Biochemist: The target is a U-box domain-containing protein from Adineta steineri: MENFKSLTCPITLARFIEPVIGSDCHTYERSAIVEWLQKHQTSPMTCQLMSIDSLRPNLAIKNLIDEISEITKTHQNSIPTDITPQIISDRPPPIPPRQSSKSINLDFR

The starting design is a nanobody: QVQLQESGGGLVQPGGSLRLSCAASGFTVSDSLISWVRQAPGEGREWVSYIGATVDTPYYADSVKGRFTIARDNVKNTLYLLMDSLKSDDTAVYYCARFEPRSSRSRGGGPSHVWGQGTQVTVSS

In silico complex, binder last:
Amino acid sequence: MENFKSLTCPITLARFIEPVIGSDCHTYERSAIVEWLQKHQTSPMTCQLMSIDSLRPNLAIKNLIDEISEITKTHQNSIPTDITPQIISDRPPPIPPRQSSKSINLDFR
Amino acid sequence: QVQLQESGGGLVQPGGSLRLSCAASGFTVSDSLISWVRQAPGEGREWVSYIGATVDTPYYADSVKGRFTIARDNVKNTLYLLMDSLKSDDTAVYYCARFEPRSSRSRGGGPSHVWGQGTQVTVSS
Repeated sequence: MENFKSLTCPITLARFIEPVIGSDCHTYERSAIVEWLQKHQTSPMTCQLMSIDSLRPNLAIKNLIDEISEITKTHQNSIPTDITPQIISDRPPPIPPRQSSKSINLDFR
Repeated sequence: QVQLQESGGGLVQPGGSLRLSCAASGFTVSDSLISWVRQAPGEGREWVSYIGATVDTPYYADSVKGRFTIARDNVKNTLYLLMDSLKSDDTAVYYCARFEPRSSRSRGGGPSHVWGQGTQVTVSS
């Protein structure tokens, strides 16, 4: 639901799945920082030496991400019976296609 | 100069397929961490996929896993995103973004990303 930068890996731009914190005090996605350190041996944020052995799980962020995922699945996706998550906060009118292209209005019936 | 240019977007029916390309110039795709990111109208950016630079291990957002495939062509210096089973929720502008680390030479500059201009994908409903 929310895409705060503190929940997003600075390398991949993905929401964390397996957050690890480095000796540079920055948190990364494990797969991304491990591949980085195999080639560069330095922090991508500070240029200081950093090793894979210095990486530690960031369990606080991991737990927060997992909790947000549970809440988002419950409230955001299509619910089996009620059709209107409040997030869409819109009016009932059917939304015309908003594409900028000149789509011929398709098919419908 | 470092540049990225996306192409291959278009209009497609639900269930259809598209192949996006991210052509790189000024650097080699195998030496960089490059991600596919998309932005639907009125939404924030959403990461889609990246592929590891040294080992070709792909990673996908849960929303696209099993439907999208990322691939790298080092000869053409191009990153691809093969999109299958497209849904209306996949409608967005798709960008590739290259991570640029902090350079010791610049000292004051922090890391950032270089972005392409994006390619529109529209899945008609």

How does it sit?

Structural biologist: The structures and binding changes here are all computed predictions, not observations. Numbering runs sequentially along each chain, without an antibody scheme. The binder's Leu33, Ser35, Trp47, Tyr50, Phe99, His113 and Trp115 gather around the target loop from Pro10 to Ala14. CDR1 and CDR2 also meet a target helix at Ser31, Glu35 and Lys39, while CDR3 reaches Trp36 and another loop, from Pro44 to Cys47.

Biochemist: What does F99D do in CDR3?

Structural biologist: It is predicted to impair binding severely. Phe99 rests against the target's Pro10, Ile11 and Pro44, whereas the aspartate variant has no reliable pose. Burying a charge among these nonpolar residues is probably costly.

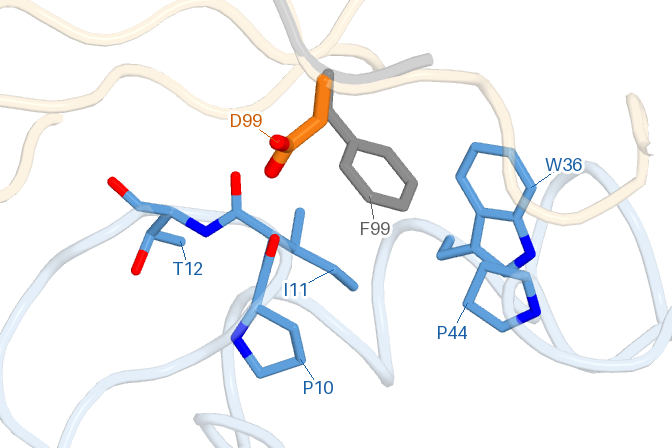
F99D, with the old side chain gray, the new one orange, and target Pro10, Ile11, Thr12, Trp36 and Pro44 blue. Dashes in these pictures mark polar contacts in a single prediction; the text goes by what most predictions agree on, which may be fewer bonds.

Biochemist: And P101L, in the same loop?

Structural biologist: It is predicted to be neutral. Leucine keeps proline's contact with target Trp36 but loses Pro44. The binder moves, giving up contacts that include its Arg102 backbone hydrogen bond to Pro44, while its Asp31 gains one to target Lys39, perhaps in compensation.

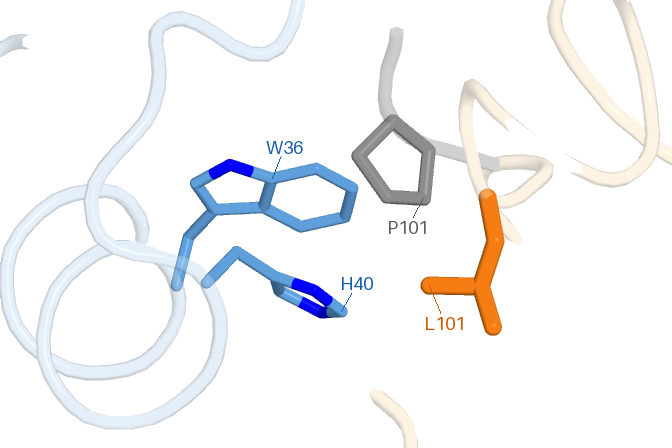
P101L beside target Trp36 and His40.

Biochemist: What about Y50I in CDR2?

Structural biologist: That ranks far worse. Tyr50 lies against target Thr12 and hydrogen-bonds to Ser31; with isoleucine, the binder cannot be placed with confidence. A shorter, branched side chain may fit poorly where the flat ring sits.

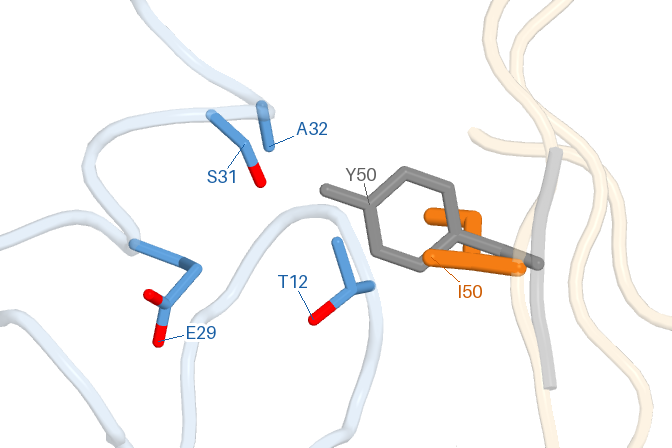
Y50I with target Thr12, Glu29, Ser31 and Ala32.

Biochemist: How does S35R in CDR1 fare?

Structural biologist: Predicted affinity falls sharply. Serine hydrogen-bonds to the backbone of target Thr12, and arginine yields no dependable pose. It is probably too bulky for a spot so close to the target's main chain.

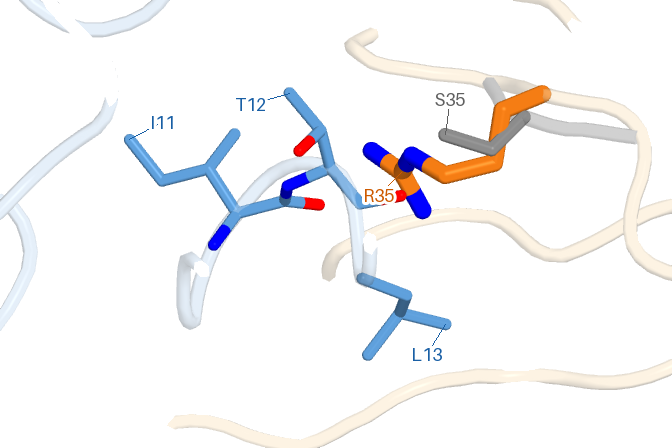
S35R near target Ile11, Thr12 and Leu13.

Biochemist: R102E reverses a charge in CDR3. What follows?

Structural biologist: The ranking hardly changes. Although the binder shifts, either residue makes a backbone-to-backbone hydrogen bond with target Pro44 and touches Met45 and Cys47. Charge seems to matter little here.

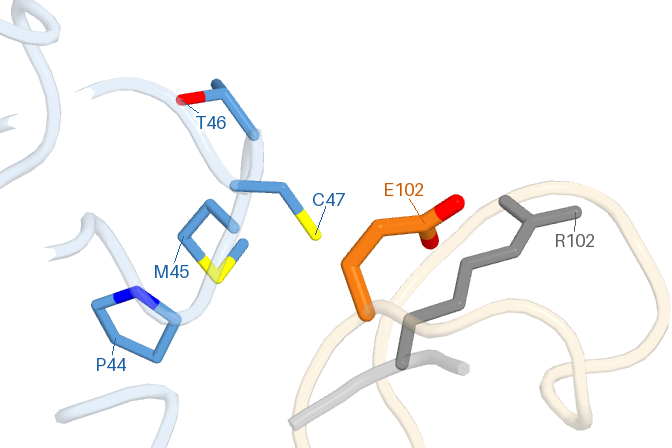
R102E alongside target Pro44, Met45, Thr46 and Cys47.

Biochemist: And S104Q, further along CDR3?

Structural biologist: It is predicted to be neutral. The pose moves, but both side chains only graze target Cys47, so there is probably little to gain or lose.

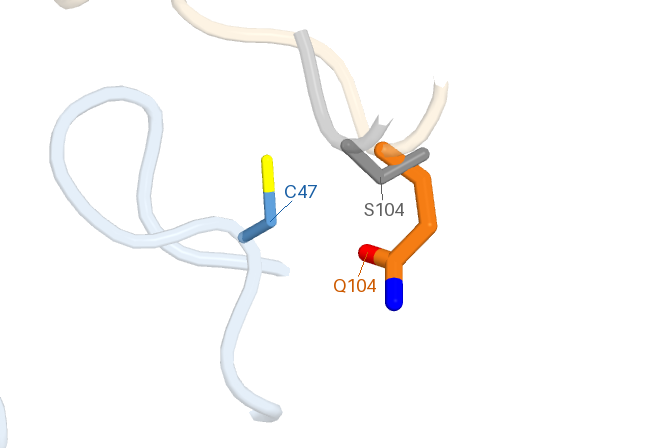
S104Q with target Cys47.

Biochemist: G52S adds a side chain in CDR2. With what effect?

Structural biologist: Predicted binding stays about level. The binder resettles, and serine, like glycine, only brushes target Glu35. The starting sequence remains the working design.

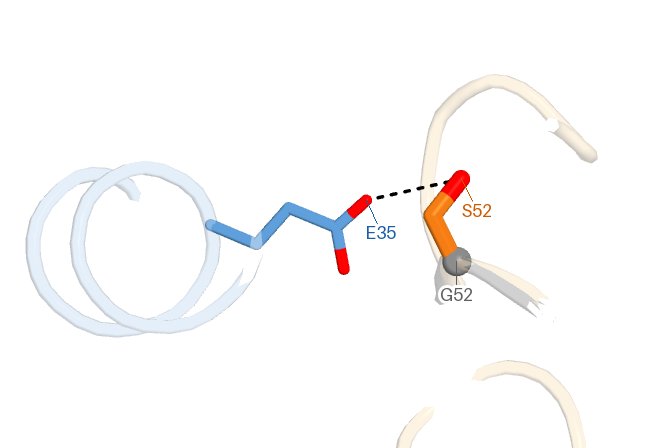
G52S next to target Glu35.

Biochemist: What happens with S35D?

Structural biologist: It is predicted to be strongly deleterious. Serine's bond to the target's Thr12 backbone gives way to an uncertain pose. Aspartate normally cannot donate a hydrogen bond as a hydroxyl does; together with arginine, this suggests the site needs something small and uncharged.

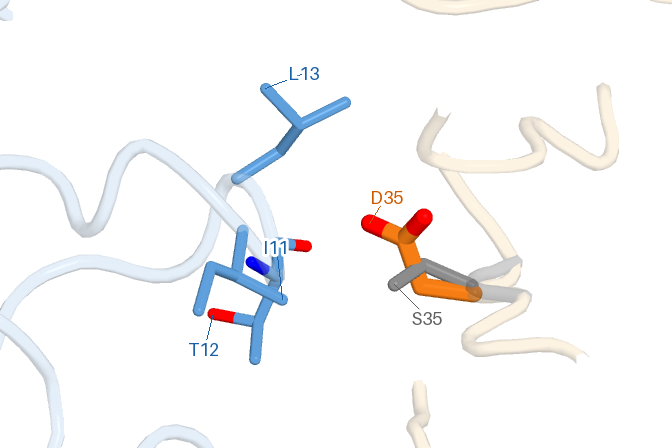
S35D beside target Ile11, Thr12 and Leu13.

Biochemist: And Y59E in CDR2?

Structural biologist: Predicted affinity rises, and this becomes the working design. Tyrosine leans on target Ser31, while glutamate only skims Ile17. The binder's Tyr50 loses its hydrogen bond to Ser31, and its Asp31 trades a salt bridge with target Lys39 for a backbone hydrogen bond. These contacts do not readily explain the gain.

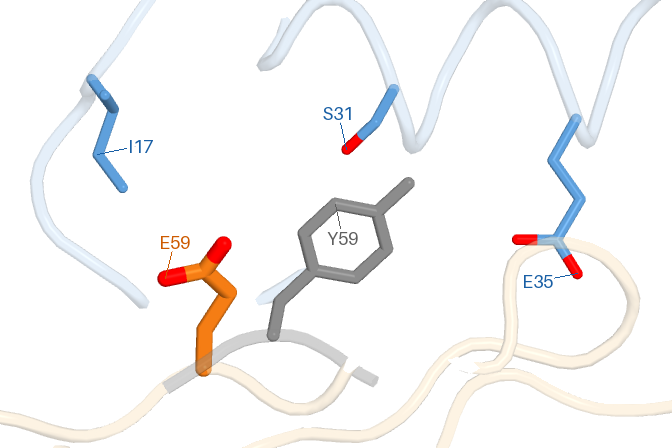
Y59E with target Ile17, Ser31 and Glu35.

Biochemist: What does P111L in CDR3 do on that background?

Structural biologist: It ranks worse. Proline touches target Met45, whereas leucine meets Pro10. As the binder moves, its Pro101 loses target Pro44, and its Arg102 loses both the bond to Pro44 and the packing against Met45. Proline's rigidity may help shape CDR3.

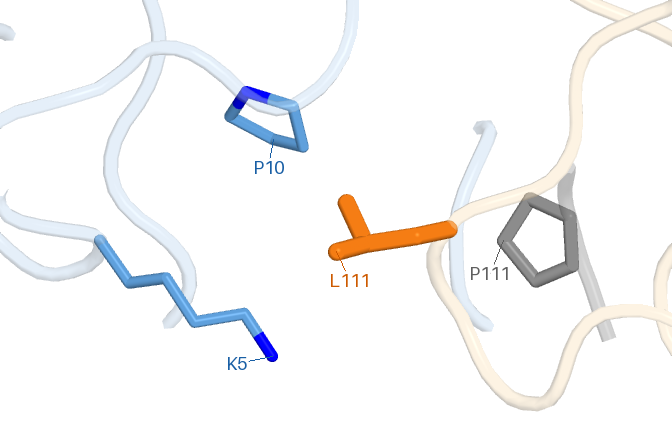
P111L near target Lys5 and Pro10.

Biochemist: How about L33I in CDR1?

Structural biologist: It is predicted to impair binding. In the working design, Leu33 contacts target Ile11, Thr12 and Ala32; isoleucine, in an altered pose, loses Thr12. The two are the same size, so the position of the branch probably matters.

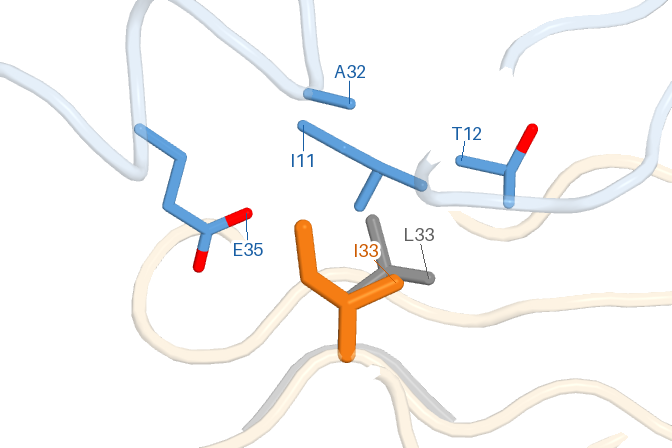
L33I among target Ile11, Thr12, Ala32 and Glu35.

Biochemist: What comes of the round with R102M?

Structural biologist: Predicted affinity is essentially unchanged. Despite a shift, methionine preserves the backbone bond to target Pro44 and the contacts with Met45, Thr46 and Cys47. Positive, negative and nonpolar side chains all appear acceptable, and arginine stays.

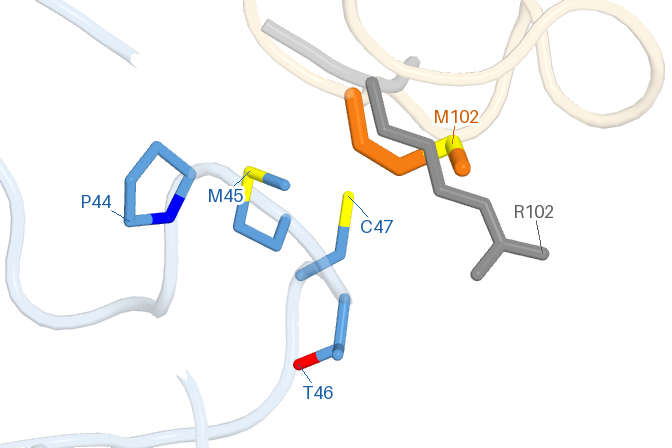
R102M with target Pro44, Met45, Thr46 and Cys47.

Biochemist: And Y50N in CDR2?

Structural biologist: This edit is predicted to be deleterious. Tyr50 now covers target Thr12 and Ala14, but asparagine reaches only Thr12. The binder repositions, and its Ser30 and Asp31 regain their starting interactions with target Lys39. Taken with isoleucine, this suggests that the ring's broad surface counts, since the working design already lacks the bond to target Ser31.

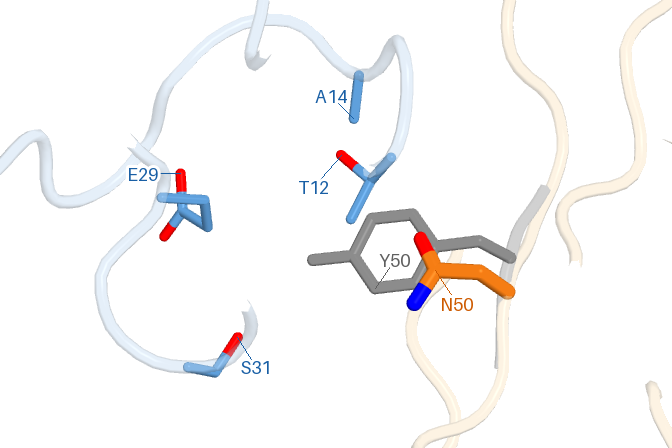
Y50N beside target Thr12, Ala14, Glu29 and Ser31.

Biochemist: What does F99A do in CDR3?

Structural biologist: It is predicted to improve binding, and joins Y59E in the working design. Of phenylalanine's target partners, alanine keeps only Ile11. The binder settles differently: its Pro111 picks up target Pro10 and Pro44, and its Pro101 exchanges Pro44 for target His40. Its Arg102 loses the bond to Pro44 and the packing against Met45. Removing the ring may let CDR3 fit better, which would put aspartate's penalty down to charge rather than size.

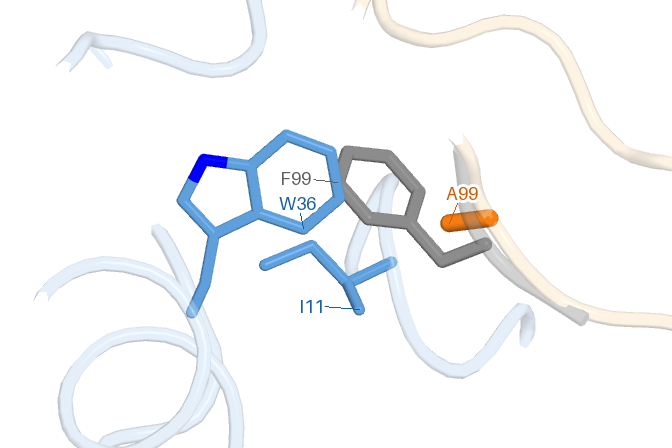
F99A with target Ile11 and Trp36.

Biochemist: How does E59D in CDR2 compare?

Structural biologist: Predicted affinity falls. Glu59 now sits against target Ile17, while aspartate scarcely reaches it and the pose changes. The charge is the same, so the shorter reach is the likely cause.

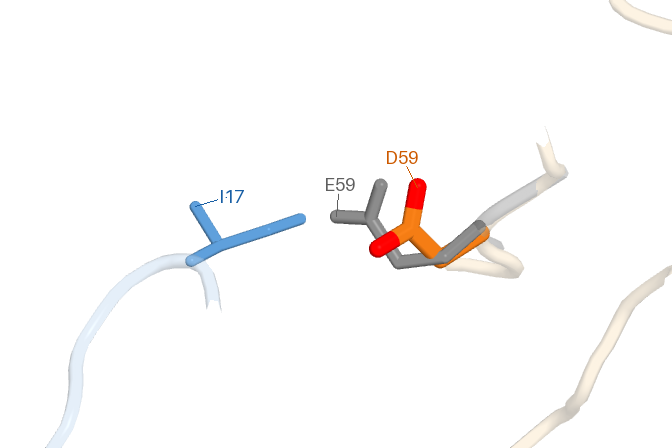
E59D next to target Ile17.

Biochemist: And S35T in CDR1?

Structural biologist: It ranks better and is carried forward. Threonine retains the hydrogen bond to the target's Thr12 backbone and also nestles against that residue. In the adjusted pose, the binder's Pro111 gains target Trp36. The added methyl group probably fills a little space while preserving the hydroxyl that arginine and aspartate lack.

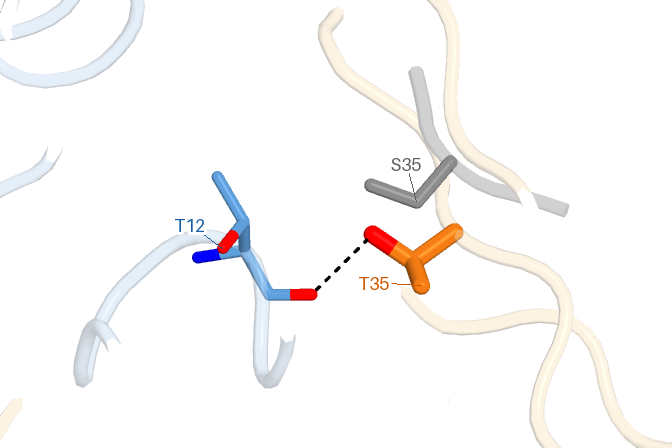
S35T with target Thr12.

Biochemist: Which design ranks highest overall?

Structural biologist: S35T/Y59E/F99A, which ranks far better than the start and has a confidently predicted interface: QVQLQESGGGLVQPGGSLRLSCAASGFTVSDSLITWVRQAPGEGREWVSYIGATVDTPEYADSVKGRFTIARDNVKNTLYLLMDSLKSDDTAVYYCARAEPRSSRSRGGGPSHVWGQGTQVTVSS

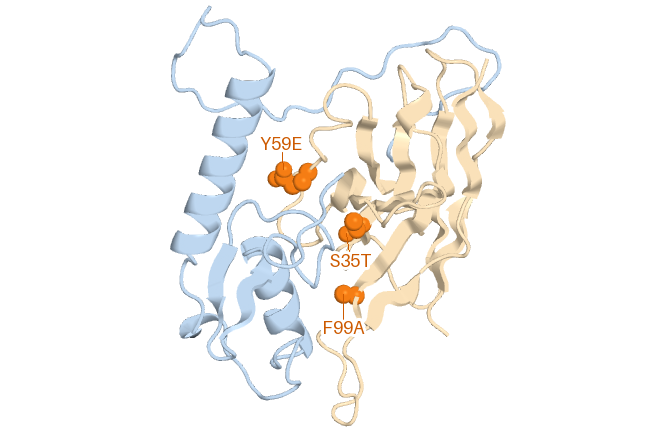
The final complex, with the target pale blue, the binder pale orange and the S35T/Y59E/F99A side chains as orange spheres.

Biochemist: So what does this target want from a binder?

Structural biologist: The predictions favor a close fit around its loop from Pro10 to Ala14. On the binder, that means leucine at 33, a small hydroxyl side chain at 35, preferably threonine, tyrosine's ring at 50, and a small nonpolar residue at 99. The binder's Trp47, His113 and Trp115 also hold that loop, though no edit tests them.

Beyond this core, they favor glutamate at binder position 59, long enough to reach target Ile17, and proline at 111, against target Pro10, Trp36 and Pro44. Binder positions 52, 101, 102 and 104 tolerate the edits tried. The changes to avoid are a charged residue at 35, aspartate at 99 or 59, isoleucine at 33, and loss of either the ring at 50 or the proline at 111.